# Reading a minibinder's interface with a Coprococcus HAD family hydrolase

A tryptophan stands out among the many charged residues at this site on the target, a HAD family hydrolase from Coprococcus. The binder is a helical minibinder of 92 residues. Every structure here, and every rise, fall or standstill in binding, is computed rather than measured.

Target sequence, possibly one domain of the protein: MNVVFFDVDGVLNSEKFLCEKHGEFINPKNVANLKMVVDATGAKLVMTSDWRKQVIDKDISKAHVRELIDRLADAGMEVYGATSSGDELRSKYGDYTRACAVKDYVTANSVEGYVILDDMDMDWEAHELDSHWINTENVLVGLSEADARNAISIINK

Starting binder, the first working design: SEAFRKAVKEYADEILDKIEDEVSLTDAQYQKAKDLLLKLIEEHIEPFEAINDPQGFMIFVGSRAMKILENMGVYSDKDLDKIRDIFDDVLD

A model of the two together, with the target as the first chain:
Amino acid sequence: MNVVFFDVDGVLNSEKFLCEKHGEFINPKNVANLKMVVDATGAKLVMTSDWRKQVIDKDISKAHVRELIDRLADAGMEVYGATSSGDELRSKYGDYTRACAVKDYVTANSVEGYVILDDMDMDWEAHELDSHWINTENVLVGLSEADARNAISIINK
Amino acid sequence: SEAFRKAVKEYADEILDKIEDEVSLTDAQYQKAKDLLLKLIEEHIEPFEAINDPQGFMIFVGSRAMKILENMGVYSDKDLDKIRDIFDDVLD
């Protein structure tokens, strides 16, 4: 299967969006660009976000969780899975980083093409993942149309 | 402005007090979380001051803080969940 590993903050929103749209967490423009990737590649959506457990558990008592699920559903998308918890990975490997979590998911699942959407360097190079990483612009834009085209290219390599 | 910075400080103080009281952290774990929160506030506060949205600013800071805290690898999932709940409750 193809996979998009994605964070929410700095990817499906930006500093500007959060400030201008106080009370909203998910920018529909960023979701549209994510949909472009999913439609072009058939990729599954796998969360790396710090609130991925809440989304998998569908803890809709949290407004940001409910909004993410609703915004993805409006675009015909759903979260397929999430990377393992820090406790699980520390139990398995003795350490945790977000890059370790992605590597574990790729190894444990028949992942073919994949991309990592994240606005921060989460030690990607140390796990040989930097060629899969798209560094999104977290101030103004989040996941751009250009990022989406690059993501499609990375997945189809 | 002074009112913006005061509101940010009040949010930060409430969050840190709740973390200290409600999350069973070691002194080192607590100090790391406190230092991180204050550092992120200092690094990012200036552009948001003109917008005058202290709640929106602290939501952004909290999001980045949680990402970095998890990646440090020294906090349990349960403790991270509690810290996230504190941010959510204070910034509701």

## P47L

What does leucine do in place of a proline in binder helix 2? Computed binding stays level. P47 has no steady partner, whereas L47 rests against target E15, but the added contact brings no clear benefit and the starting design stays.

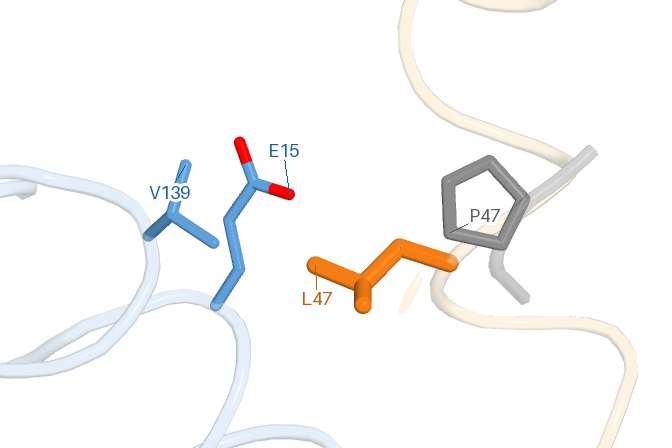
P47L, with the old side chain gray, the new one orange, and target E15 and V139 blue. Throughout, dashed lines are the polar contacts of just the one model drawn; the text follows the consensus of the predictions, so the two can differ.

## S63F

How does a phenyl ring fare in place of a serine in helix 3? Computed binding goes up sharply. S63 hydrogen-bonds to target D9, while F63 lies against D9 and also reaches target L18, F25, W51 and H64. Filling this largely hydrophobic pocket probably outweighs the lost hydrogen bond. This candidate becomes the working design.

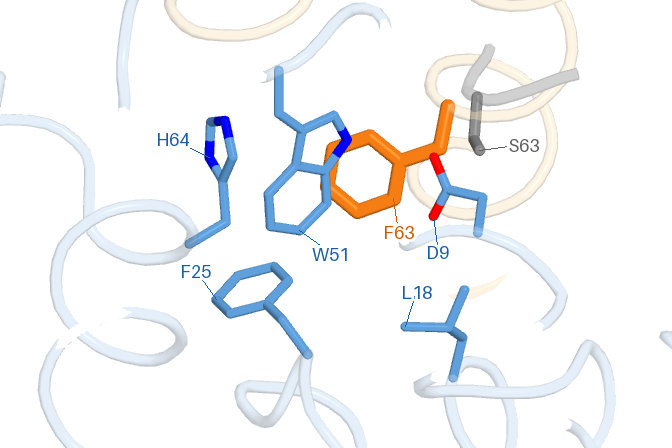
S63F among target D9, L18, F25, W51 and H64.

## F48A and I51L

What happens when helix 2 takes alanine at 48 and leucine at 51? The pair is predicted to be tolerated, with no real change, and is not kept. F48 covers target E15 and C19, but A48 only grazes E15. L51 settles against target K16 and C19, where I51 only brushes C19 and E20, so one substitution may offset the other.

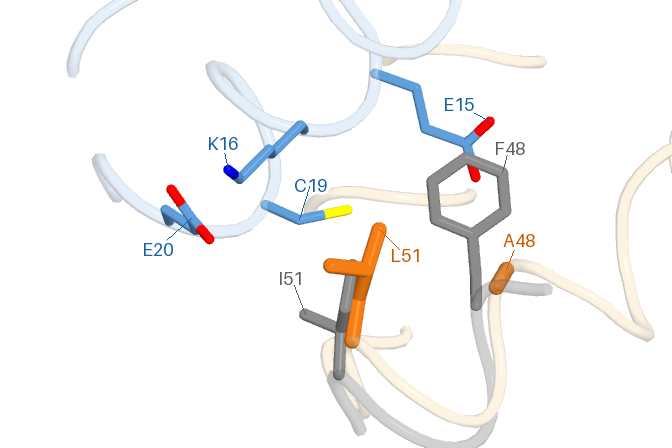
F48A and I51L near target E15, K16, C19 and E20, with the old binder overlaid on the new pose.

## F60N and E70W

How does helix 3 respond to asparagine at 60 and tryptophan at 70? The calculation strongly disfavors this candidate. N60 keeps the contact with target E15 but loses L18. W70 lies against target T48, R52 and R98, giving up the salt bridges E70 makes to those arginines. Either loss could matter, and the working design is unchanged.

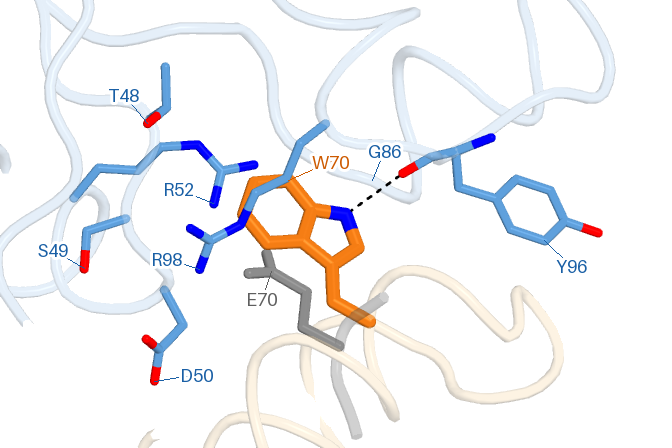
E70W with target T48, D50, R52, Y96 and R98.

## H44E and F60D

What follows from acids at binder positions 44 and 60? Computed binding hardly moves, and neither is adopted. The hydrogen bond from H44 to target E15 disappears, and both acids sit near that glutamate's negative charge, although D60 still touches target E15 and L18. The contacts do not explain why the apparent repulsion costs so little.

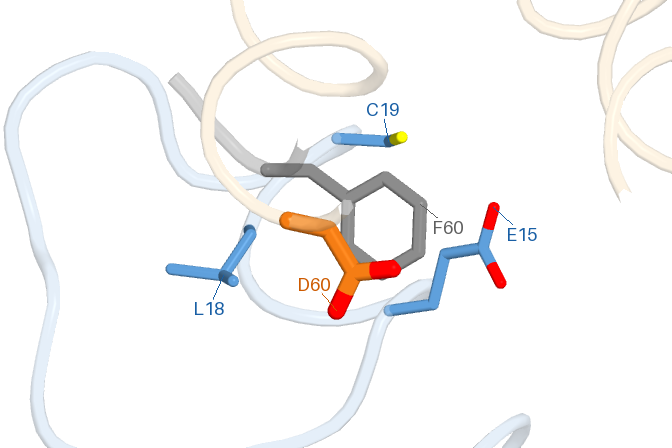
F60D beside target E15, L18 and C19.

## F60M and R64K

Does methionine at 60 with lysine at 64 change the picture? By the score it is about even, so the working design stays. M60 adds target C19 to the E15 and L18 contacts of F60. K64 forms a salt bridge with target E15, whereas R64 pairs with target D119 and touches M120, plausibly a fair exchange.

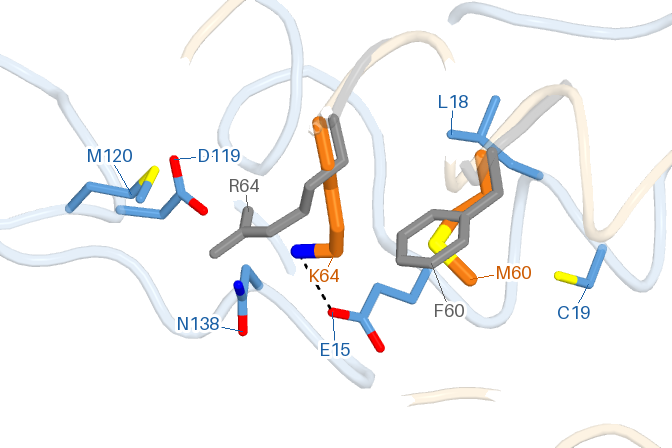
F60M and R64K with target E15, L18, C19, D119 and M120.

## P47A and F63Y

What comes of alanine at 47 and an added hydroxyl on the ring at 63? The pair is predicted to be very damaging and is dropped. A47, like the proline, has no steady partner. Y63 retains target D9 but loses L18, F25, W51 and H64. The pocket probably accommodates the hydroxyl poorly, though tyrosine is not tested alone.

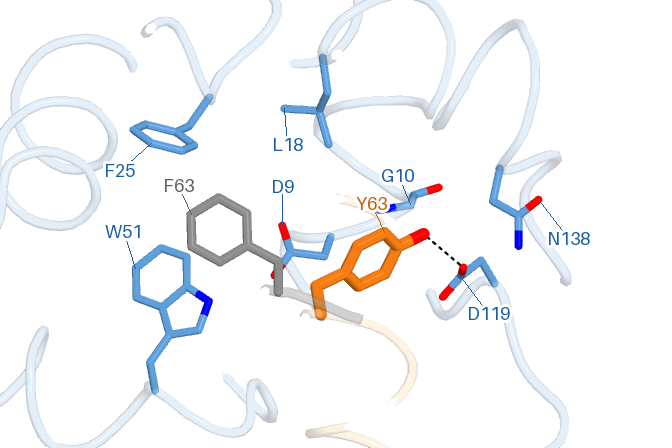
F63Y with target D9, L18, F25 and W51.

## F60M and E70D

How does methionine at 60 fare alongside a shorter acid at 70? Computed binding goes up, and both substitutions enter the working design. M60 again adds target C19. D70 keeps the salt bridge to target R52, loses the one to R98, gains a hydrogen bond to Y96 and no longer brings its charge close to target D50. Since F60M with R64K is neutral, E70D may be the difference, but no candidate isolates it.

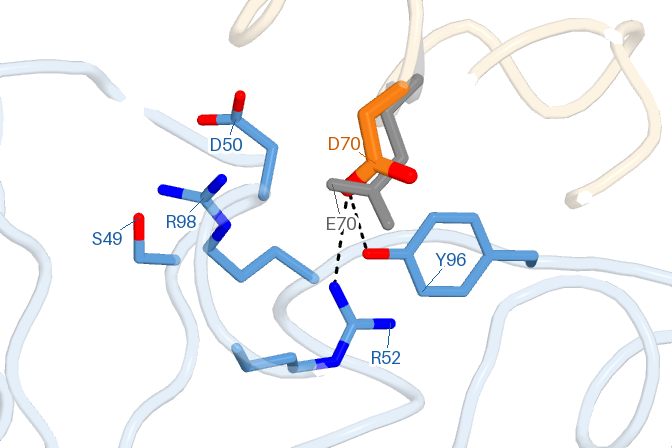
E70D among target D50, R52, Y96 and R98.

## R64F and D88E

What about a ring at 64 and a longer acid at 88? The calculation is indifferent, and neither is kept. F64 trades the arginine's salt bridges to target E15 and D119 for packing against target D9, G10, E15 and N138. In helix 4, E88 preserves the salt bridge to target K62 and adds a hydrogen bond to target H64, so gains may balance losses.

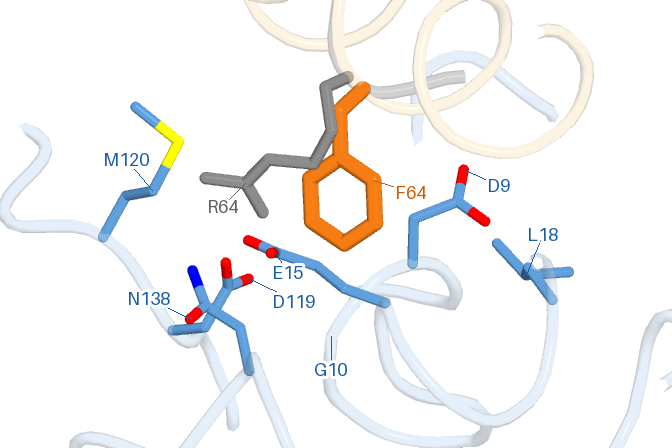
R64F with target D9, G10, E15, D119 and N138.

## P47L and D53N

What does leucine at 47 do together with an amide at loop position 53? The combination is expected to help and becomes the working design. L47 only skims target V139. D53 hydrogen-bonds to target H22, whereas N53 stays against H22 and bonds to the backbone of target C19 and K21. Asparagine can donate hydrogen bonds that aspartate cannot, a likely explanation given that P47L alone is neutral in the starting design.

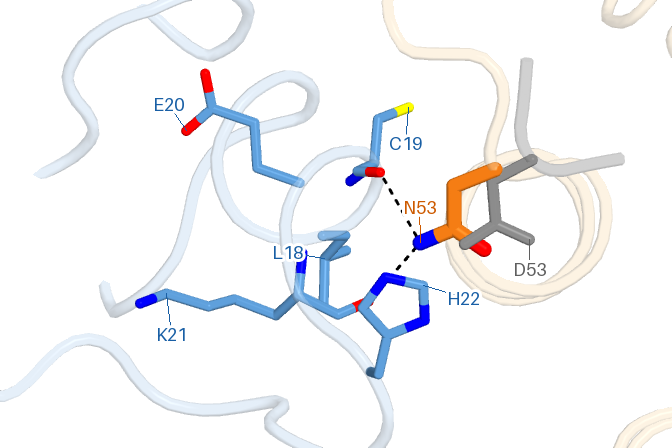
D53N beside target C19, K21 and H22.

## R64Y and N71E

How does helix 3 take tyrosine at 64 and glutamate at 71? Computed binding drops steeply, and both are set aside. Y64 touches target D9 and E15 and bonds to the G10 backbone, but the arginine's salt bridges are gone. E71 replaces a hydrogen bond to the backbone of target R98 with a salt bridge to that residue, yet approaches target D7 and D118. Because a ring at 64 is tolerated in an earlier pair, repulsion from these aspartates is the likelier cause.

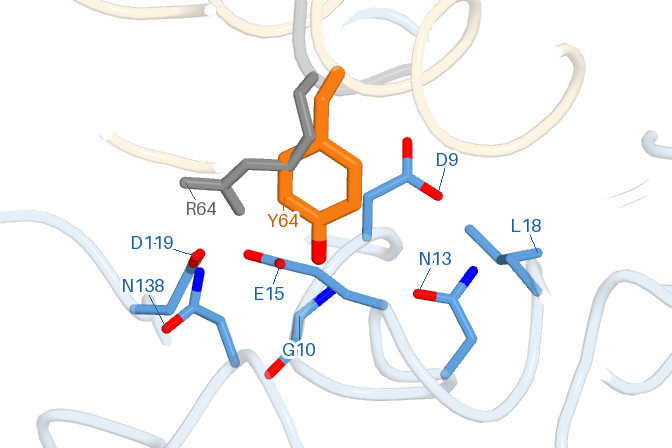
R64Y with target D9, G10, E15 and D119.

## D77G and D81S

What if these helix 4 aspartates become glycine and serine? The candidate is far inferior by the score and is not retained. D77 hydrogen-bonds to target S85 and the backbone of G86 and D87, while G77 instead makes a backbone bond to target D50. S81 loses the bond from D81 to target Q54. Lost polar anchors probably matter, and glycine may also loosen the helix.

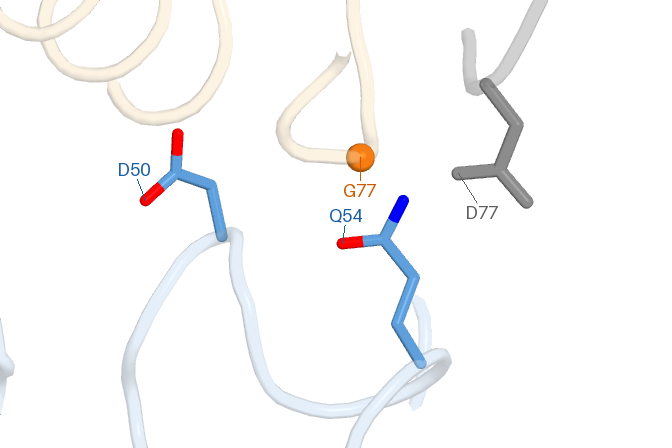
D77G with target D50 and Q54, with the old binder overlaid on the new pose.

## F48M and K67D

What is the effect of methionine at 48 and a charge reversal at 67? The pair is expected to hurt, so the working design stands. M48 touches the same target residues as F48: E15, K16 and C19. K67 forms salt bridges with target D7, D118 and D119, whereas D67 pairs with target R98 and sits near the like charges of D7 and D9. The reversal is therefore the more probable cause.

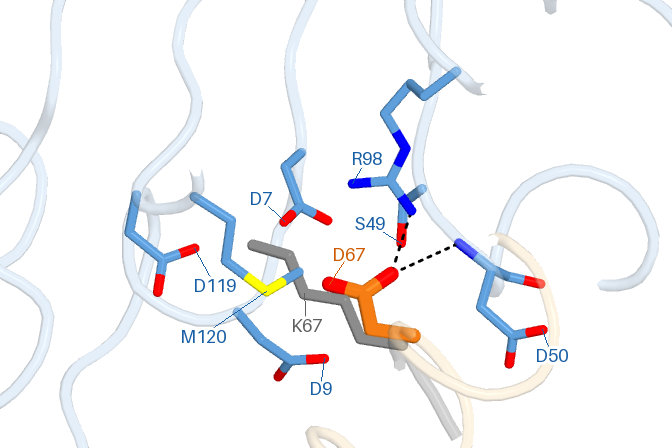
K67D among target D7, D9, D50, R98 and D119.

## M66H and D85K

Where do histidine at 66 and lysine at 85 lead? Computed binding goes down a long way, and neither is carried forward. H66 hydrogen-bonds to target D50, which M66 scarcely reaches. K85 loses the aspartate's salt bridge to target K62 and finds no steady partner. That loss may contribute, though a cost from the histidine cannot be excluded.

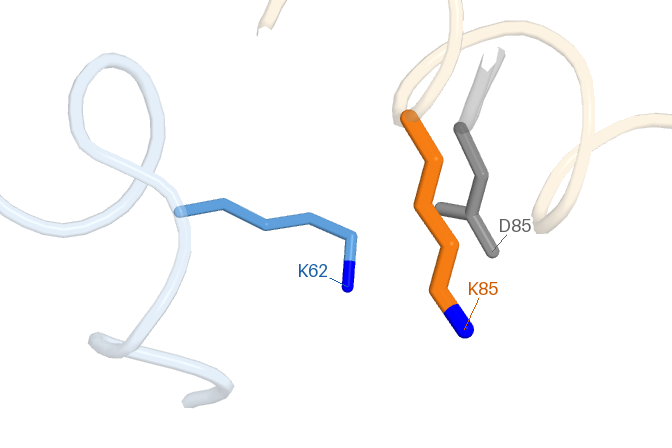
D85K and target K62.

## H44R and F63L

How do arginine at 44 and leucine at 63 compare with the working design? They are predicted to be tolerated, with no clear gain, and are not adopted. R44 turns the hydrogen bond to target E15 into a salt bridge. L63 loses target H64 but still meets D9, L18, F25 and W51, suggesting that an aliphatic side chain can also serve this pocket.

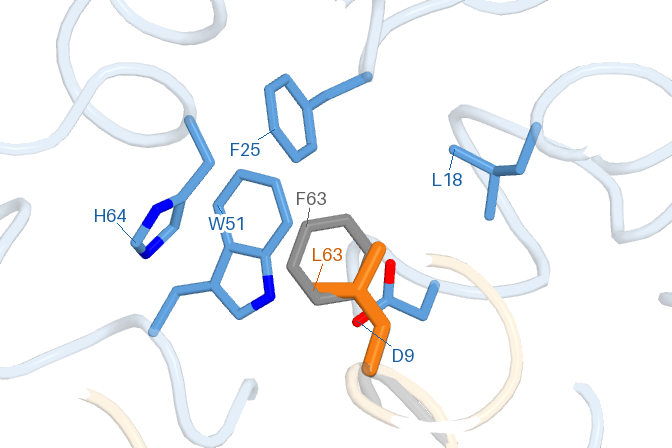
F63L among target D9, L18, F25, W51 and H64.

## What this target wants from a binder

The best design overall carries P47L, D53N, F60M, S63F and E70D. Its computed binding is far above that of the start, and its interface is confidently predicted.

Its sequence: SEAFRKAVKEYADEILDKIEDEVSLTDAQYQKAKDLLLKLIEEHIELFEAINNPQGFMIMVGFRAMKILDNMGVYSDKDLDKIRDIFDDVLD

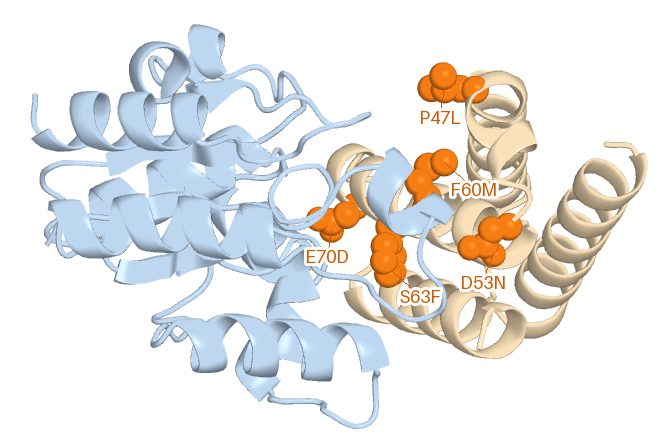
The whole final complex, with the target pale blue, the binder pale orange and the side chains that differ from the start as orange spheres.

The predictions favor, most clearly, a hydrophobic side chain at binder position 63, facing target L18, F25 and W51. Phenylalanine far surpasses serine, leucine appears acceptable, and tyrosine appears unsuitable.

The remaining advice rests on paired substitutions and is less certain. The calculation favors lysine at binder position 67 for the target's aspartate cluster, with neutral asparagine at 71. It also prefers asparagine at 53 for the target backbone, and aspartate at 70, facing target R52 and Y96, together with methionine at 60. In helix 4, it favors keeping aspartates at 77, 81 and 85, opposite target S85, Q54 and K62 respectively.

Binder positions 44, 48, 51 and 88 look more forgiving, as do 60 and 64 in some pairings. The predictions argue against acids at 67 or 71, tryptophan at 70, and removing or reversing the charges at 77, 81 and 85.